The target is a TRZ/ATZ family protein from Eubacteriales, possibly a single domain of a larger chain. Its site spans strands, adjoining loops and a short helix. The binder is a 67-residue miniprotein, and every structure and binding effect described here is a computed prediction, not a measurement.

Target sequence: MIKVDTKDIEILKTLNAGDIVSISGTIYTARDAAHKKIFALMKDNEPLPFPLQNSFVYYTGATPAKDGEPYGSCGPTTSKRMDVYTPDMLDAGLKGIIGKGARTRAVVDAIKRNGAVYFVAIGGAGAFYKSAIKSAEVIAFPELLSEAVTKLEVEGFECVVGVDSKGNDIFNK

Starting binder sequence: PRREALREALEDFPEQAAGLNRRQRRIFLKLFRVLLRKNNFDFFDDDDDDIDFETFAREYREFLAER

Modelled complex:
Amino acid sequence: MIKVDTKDIEILKTLNAGDIVSISGTIYTARDAAHKKIFALMKDNEPLPFPLQNSFVYYTGATPAKDGEPYGSCGPTTSKRMDVYTPDMLDAGLKGIIGKGARTRAVVDAIKRNGAVYFVAIGGAGAFYKSAIKSAEVIAFPELLSEAVTKLEVEGFECVVGVDSKGNDIFNK
Amino acid sequence: PRREALREALEDFPEQAAGLNRRQRRIFLKLFRVLLRKNNFDFFDDDDDDIDFETFAREYREFLAER
């Protein structure tokens, strides 16, 4: 199982579609409502409220955290709903994406041209993924509640490479 | 609490696997086994790459139904 540190962007070019990886480091959460707000800022050429360049984004919105736990159950949401925003985010410097399900050709092409990687997590496994979250801090759009952009520190977040930096896609035949 | 987490994952995984071919399902089953093993749900041999999803899901549903 390949270890991926989110601070080591160069490792991304070494990954192959179908590889099982263990991600550790900083990941930002953003799903549907957060993507819509981020995209509006980008369209208006306004500063983003979190670092996008060389970052990893996880498509999730957690349940409320229990006492003593840094974060709630955090399973992946359907990535295709973010496809309309994703090429622009990749062109702006996003490098890692974690979600579930296939992506459209436009997204695969954007992953390839930007040397990025799309990772796939197990849907419904949010209670298992919660144990990998070591800290969580809301950093943007707190009005979105569970969909607020949240900075996570993770250790041992297991997923599979869905689309590698060469454009190979596990969902293609 | 661990049983409920397993139940939630097993209920959602068939939808994620729907429409996947045999190779694709095997990739995700390997990942699912990593998560289960990390959480002390270990029903199968460590290197058994031949277990199919239907057998996997049946064994775990039977486990959950016992208690």
């Amino acid at each position: 199982m390949i270890k991926v540190d989110t601070k080591d962007i160069e490792i991304l070019k070494t990954l192959n579609a179908g590889d099982i990886v263990s991600i550790s480091g900083t990941i930002y959460t953003a799903r549907d409502a957060a993507h819509k707000k981020i995209f509006a800022l980008m369209k208006d050429n306004e500063p983003l409220p979190f670092p996008l360049q060389n970052s990893f984004v996880y498509y999730t919105g957690a349940t409320p955290a229990k006492d003593g736990e840094p974060y709630g159950s955090c399973g992946p949401t359907t990535s295709k709903r973010m496809d309309v925003y994703t090429p622009d985010m990749l062109d702006a410097g996003l490098k890692g994406i974690i979600g579930k399900g296939a992506r459209t050709r436009a997204v695969v092409d954007a992953i390839k041209r930007n040397g990025a990687v799309y990772f796939v997590a197990i849907g419904g496994a949010g209670a298992f993924y919660k144990s990998a979250i070591k800290s969580a801090e809301v950093i943007a759009f707190p009005e979105l509640l569970s969909e607020a952009v949240t900075k996570l520190e993770v250790e041992g977040f297991e997923c599979v490479v869905g689309v590698d930096s060469k454009g190979n896609d596990i969902f293609n035949k | 609490p661990r049983r409920e987490a397993l139940r939630e994952a097993l209920e959602d995984f068939p939808e994620q696997a729907a429409g996947l071919n045999r190779r694709q399902r095997r990739i995700f089953l390997k990942l699912f086994r990593v998560l289960l093993r990390k959480n002390n749900f270990d029903f199968f041999d460590d290197d058994d790459d031949d277990i199919d999803f239907e057998t996997f899901a049946r064994e775990y549903r039977e486990f959950l139904a016992e208690r």

At the outset, the binder's first helix lies along the target's Gly123–Gly124 loop, near target Lys100 and Phe128. Its second helix crosses target Val120, Ile122 and the strand from Glu158 to Val160. Each variant is compared with its parent, the best design up to that point, and all mutations are in the binder.

The first variant changes Leu31 to Lys, Phe32 to Ile and Leu35 to Gly, and predicted binding is far weaker. No reliable complex emerges. In the parent, both leucines rest against target Ile122, with Leu31 also covering Val160 and Leu35 reaching Tyr129, while Phe32 only grazes the surface. Lysine probably brings charge into a nonpolar patch, and glycine removes a side chain and tends to loosen a helix.

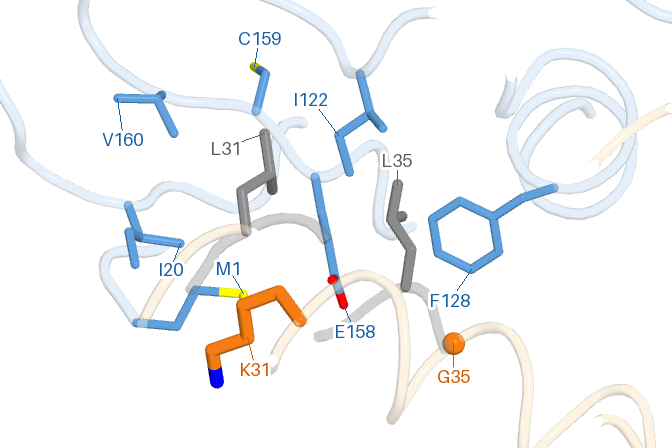
Leu31 to Lys and Leu35 to Gly near target Ile122, Phe128 and Val160, with old side chains gray, new ones orange and target residues blue. The close-ups each come from a single predicted structure, whose polar contacts are dashed; the discussion ignores those that don't recur across predictions.

Mutating Leu20 to Met, Ile27 to Thr and Lys30 to Asp is expected to reduce affinity greatly. Each position keeps its partners, but binder Phe28 loses target Ile122 and Phe171, while Phe32 gains Ile122. Threonine offers target Gly18 and Val160 less nonpolar surface than isoleucine, which may contribute.

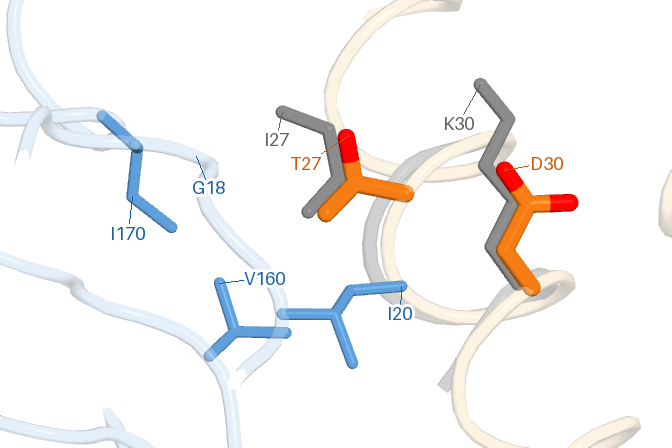
Ile27 to Thr and Lys30 to Asp beside target Gly18, Ile20 and Val160.

Phe32 to Gln with Phe41 to Thr brings a large predicted loss. The binder's placement becomes uncertain. Phe41 lies against target Phe128 in the parent, and replacing both rings with polar groups plausibly weakens that packing or the binder's own core.

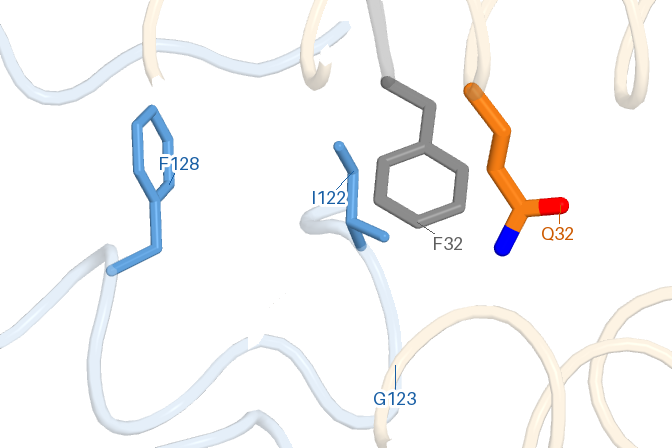
Phe32 to Gln near target Ile122 and Phe128.

With Leu31 to Lys and Lys38 to Asn, predicted binding is much weaker. No dependable binding mode is found. Lys38 normally forms a salt bridge with target Glu158 and a hydrogen bond to the Gly156 backbone. Asparagine is shorter and uncharged, so this variant probably sacrifices a polar anchor along with the packing of Leu31.

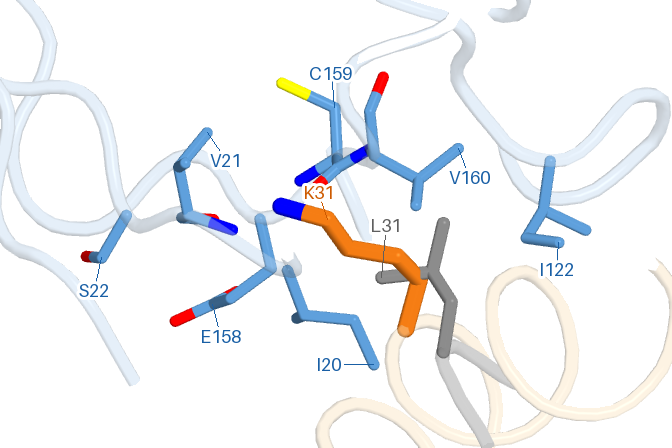
Leu31 to Lys, overlaid on the parent's pose, near target Ile122, Glu158 and Val160.

Changing Arg7 to Lys and Thr55 to Glu is expected to reduce affinity. Neither position touches the target consistently before or after, so the contacts leave this result unexplained.

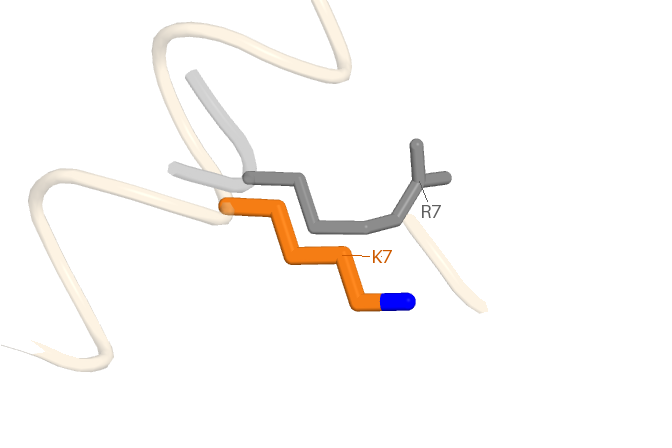
Arg7 to Lys, with no target residue close enough to be drawn.

Phe13 to Tyr and Gln16 to Phe together give a steep predicted loss. The model cannot place this variant with confidence. In the parent, Phe13 meets target Ile122, and Gln16 hydrogen bonds to the backbone of target Ala121 and Gly123. A phenylalanine side chain cannot make those bonds, and tyrosine may push a hydroxyl into nonpolar surroundings.

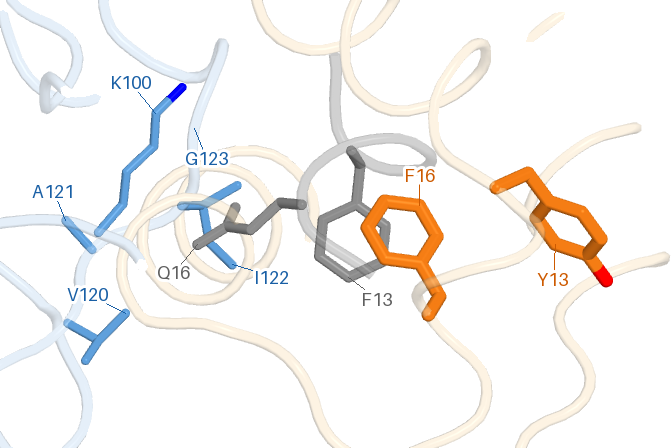
Gln16 to Phe and Phe13 to Tyr, overlaid on the parent's pose, near target Ala121, Ile122 and Gly123.

A variant combining Lys30 to Ile, Phe32 to Leu and Val34 to Tyr is expected to bind far more weakly. Its position on the target is unresolved. Of the original residues, only Val34 packs closely, against target Met1 and Glu158, where tyrosine may be too bulky.

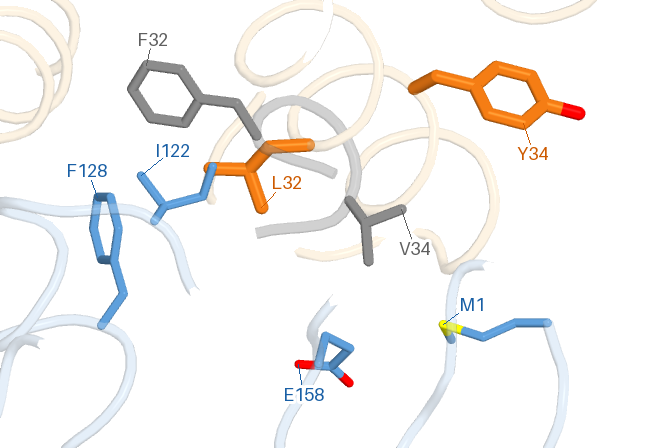
Val34 to Tyr and Phe32 to Leu, overlaid on the parent's pose, near target Met1, Ile122 and Glu158.

With Asp12 to Glu, Gln24 to Tyr and Lys30 to Arg, predicted binding is stronger. Glu12 preserves the salt bridge to target Lys100. Tyr24 trades hydrogen bonds to the backbone of target Ile170 and Phe171 for packing against Gly18 and Ile170, and Arg30 settles onto target Ile20. Broader nonpolar contact may explain the gain, though no single mutation can be credited. This variant becomes the parent.

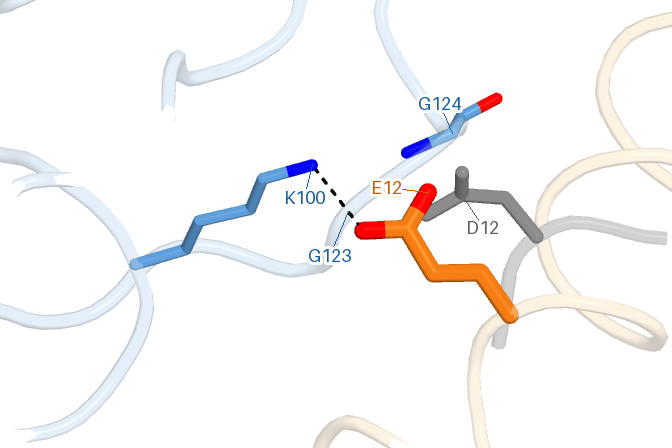
Asp12 to Glu beside target Lys100, Gly123 and Gly124.

Ala5 to Asp with Phe28 to Met is expected to enhance affinity. Met28 retains target Val120 and Val160 but gives up Ile122 and Ile170. Asp5 keeps target Ala127 and leaves Phe128, which binder Pro1 and Leu6 now engage as Arg2 withdraws. Flexible methionine may let the helices seat better, and aspartate generally suits the start of a helix. Both mutations are carried forward.

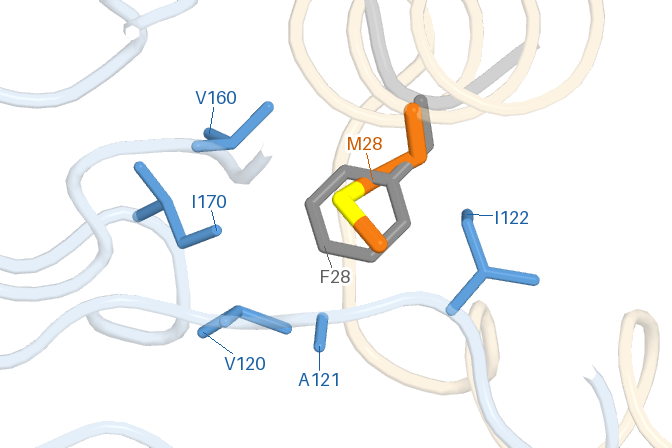
Phe28 to Met among target Val120, Ile122, Val160 and Ile170.

Replacing Tyr24 with Trp and Leu31 with Arg produces a large predicted loss. No credible complex forms. Arginine, like lysine earlier, would put charge over target Ile122 and Val160, and the larger ring at position 24 may also crowd target Gly18 and Ile170.

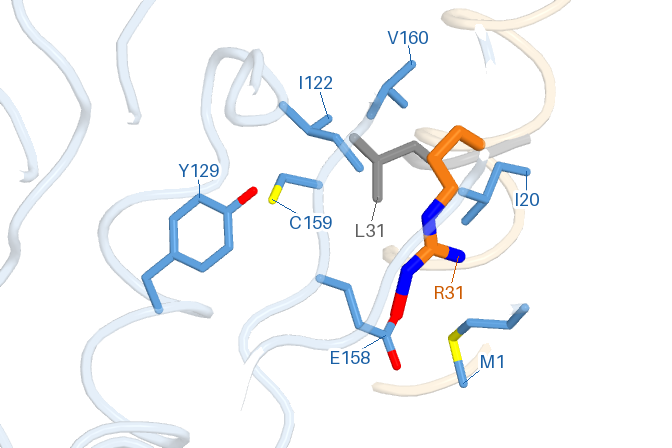
Leu31 to Arg near target Ile122, Glu158 and Val160.

For Asp5 to Phe with Leu36 to Trp, predicted binding is considerably weaker. Phe5 reaches target Phe128, but Pro1 and Leu6 lose their hold on that ring, and Trp36 fails to keep the contact Leu36 made with it. The larger side chains seem to displace a set of smaller ones that fitted together.

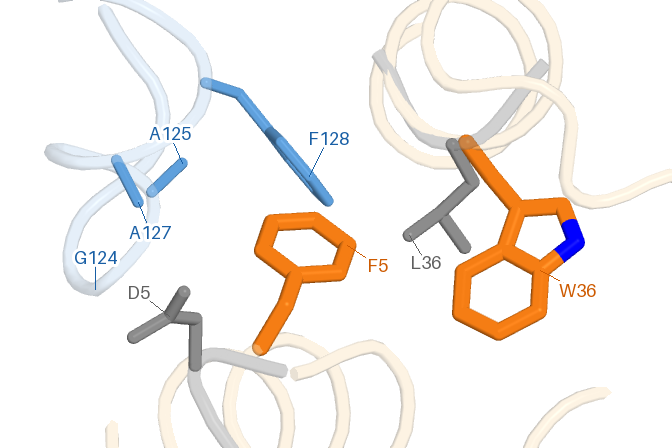
Asp5 to Phe and Leu36 to Trp near target Ala127 and Phe128.

Leu31 to Asp paired with Lys38 to Ser is expected to reduce affinity sharply. The binder has no well-defined placement. Serine cannot replace the salt bridge, and aspartate would sit near the likewise negative target Glu158. Both charges at position 31 now accompany large predicted losses, suggesting a need for nonpolar packing, although each came with other mutations.

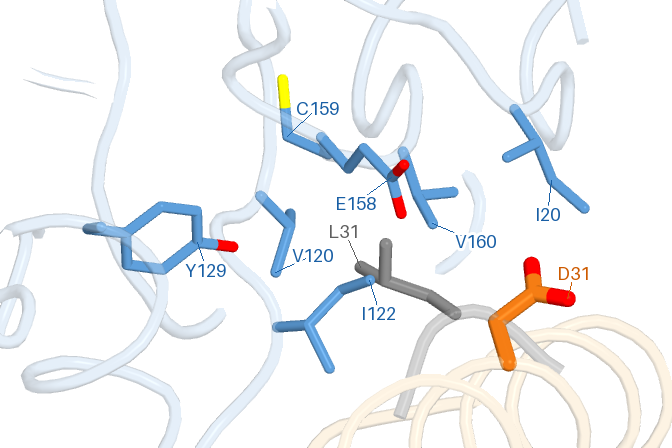
Leu31 to Asp near target Ile122, Glu158 and Val160.

Gly19 to Asn and Phe32 to Ile yield a predicted gain. Asn19 only brushes the target loop around Phe171, and Ile32 meets target Ile122 as Phe32 does in the parent. Binder Asp5 and Leu35 pick up target Phe128, while Glu12 loses its hydrogen bond to the Gly124 backbone. Closer packing around Phe128 may be responsible. This variant becomes the parent, and its tolerance of Ile32 suggests that the first variant suffered from losing its leucines.

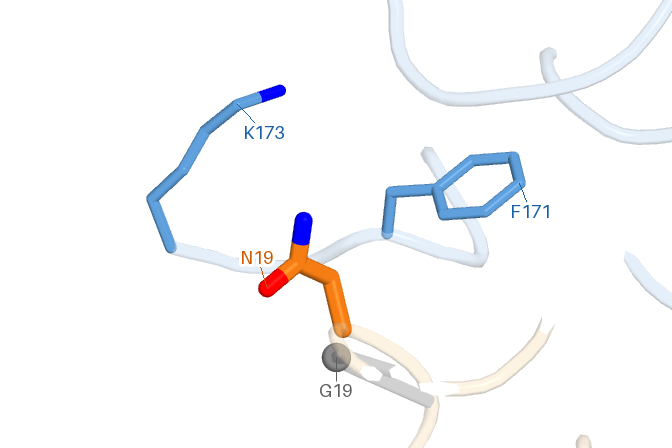
Gly19 to Asn beside target Phe171 and Lys173.

When Tyr24 goes to Arg, Met28 to Tyr and Phe41 to Met, predicted binding is far weaker. The modeled arrangement is unreliable. The parent's residues cover target Ile170, Val120 and Phe128, respectively. Since phenylalanine was accommodated at position 28, tyrosine's hydroxyl is a likelier problem there than its ring, but the other mutations could matter as much.

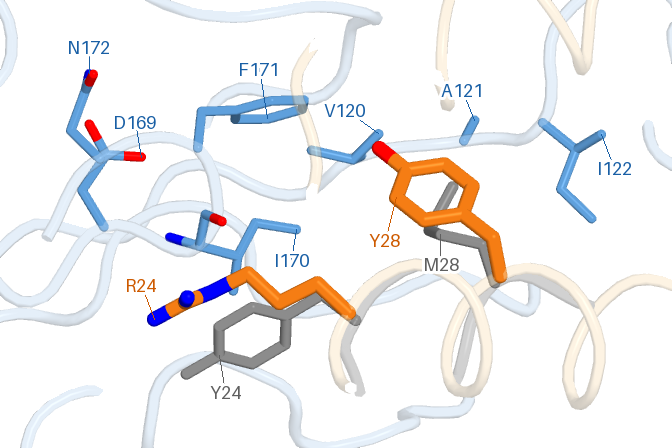
Tyr24 to Arg and Met28 to Tyr near target Val120, Ile170 and Phe171.

Phe13 to Leu with Val34 to Arg results in a large predicted loss. Yet Arg34 keeps target Met1 and forms a salt bridge with Glu158, and hydrogen bonds to the target Gly124 backbone return. The contacts do not account for the outcome. Position 13 has no lasting target contact in parent or variant, so any effect there may involve the binder's fold.

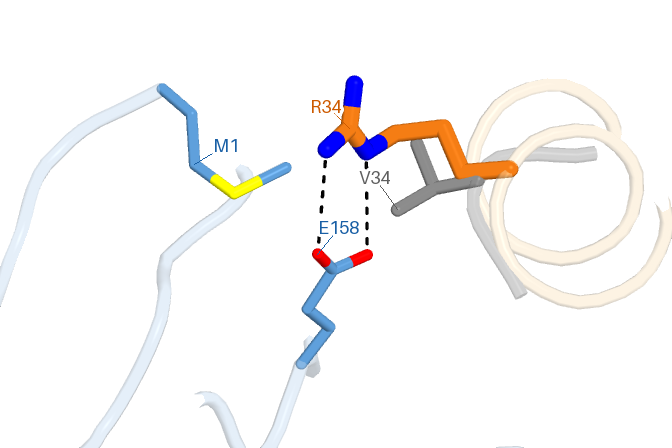
Val34 to Arg beside target Met1 and Glu158.

Mutating Pro1 to Gly, Asn19 to Asp and Leu35 to Ile is expected to reduce affinity substantially. Ile35 keeps the leucine's partners, and Asp19 gains a backbone hydrogen bond with target Asn172. However, Gly1 loses target Ala127 and Phe128, Leu6 leaves Phe128, and Ala9 leaves Gly124. A loosened first helix is a plausible cause.

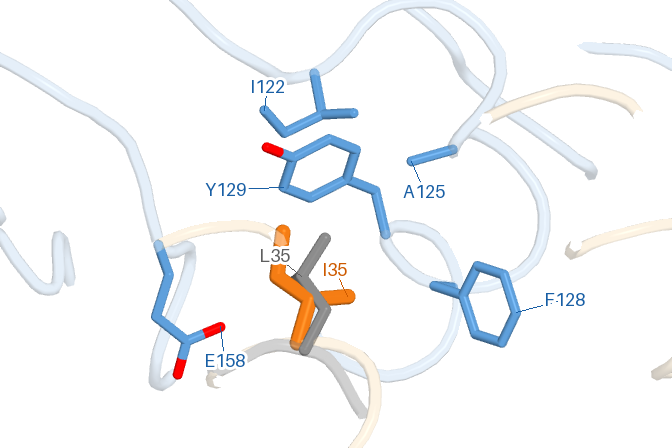
Leu35 to Ile among target Ile122, Phe128 and Tyr129.

The best design overall carries Ala5 to Asp, Asp12 to Glu, Gly19 to Asn, Gln24 to Tyr, Phe28 to Met, Lys30 to Arg and Phe32 to Ile. Its interface is modeled with confidence, and its predicted binding is much stronger than that of the starting design.

Final binder sequence: PRREDLREALEEFPEQAANLNRRYRRIMLRLIRVLLRKNNFDFFDDDDDDIDFETFAREYREFLAER

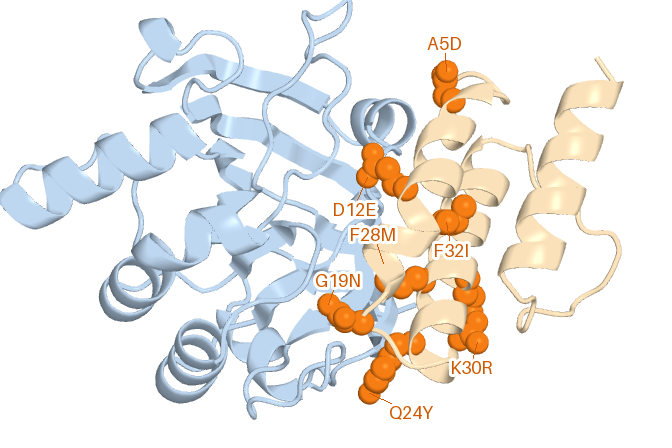
The final complex, with the target pale blue, the binder pale orange and side chains that differ from the start as orange spheres.

The predictions favor a nonpolar face on the binder's second helix, with Ile27, Met28, Leu31, Ile32 and Leu35 together covering target Val120, Ile122 and Val160. At its edges, they favor Tyr24 against target Gly18 and Ile170, and a compact Val34 by target Met1. Target Phe128 appears best served by an enclosure of binder residues, including Pro1, Leu6, Leu35 and Phe41. The favored polar anchors are an acid at position 12 for target Lys100, Gln16 for the Gly123 backbone, and Lys38 for Glu158 and the Gly156 backbone.

Because mutations were always combined, these preferences remain inferences. The predictions argue against charge at position 31, glycine at 1 or 35, short polar replacements for Lys38, and bulky aromatics at 5, 16, 34 or 36. They favor keeping the nonpolar center intact, since an added salt bridge or hydrogen bond does not ensure a predicted gain.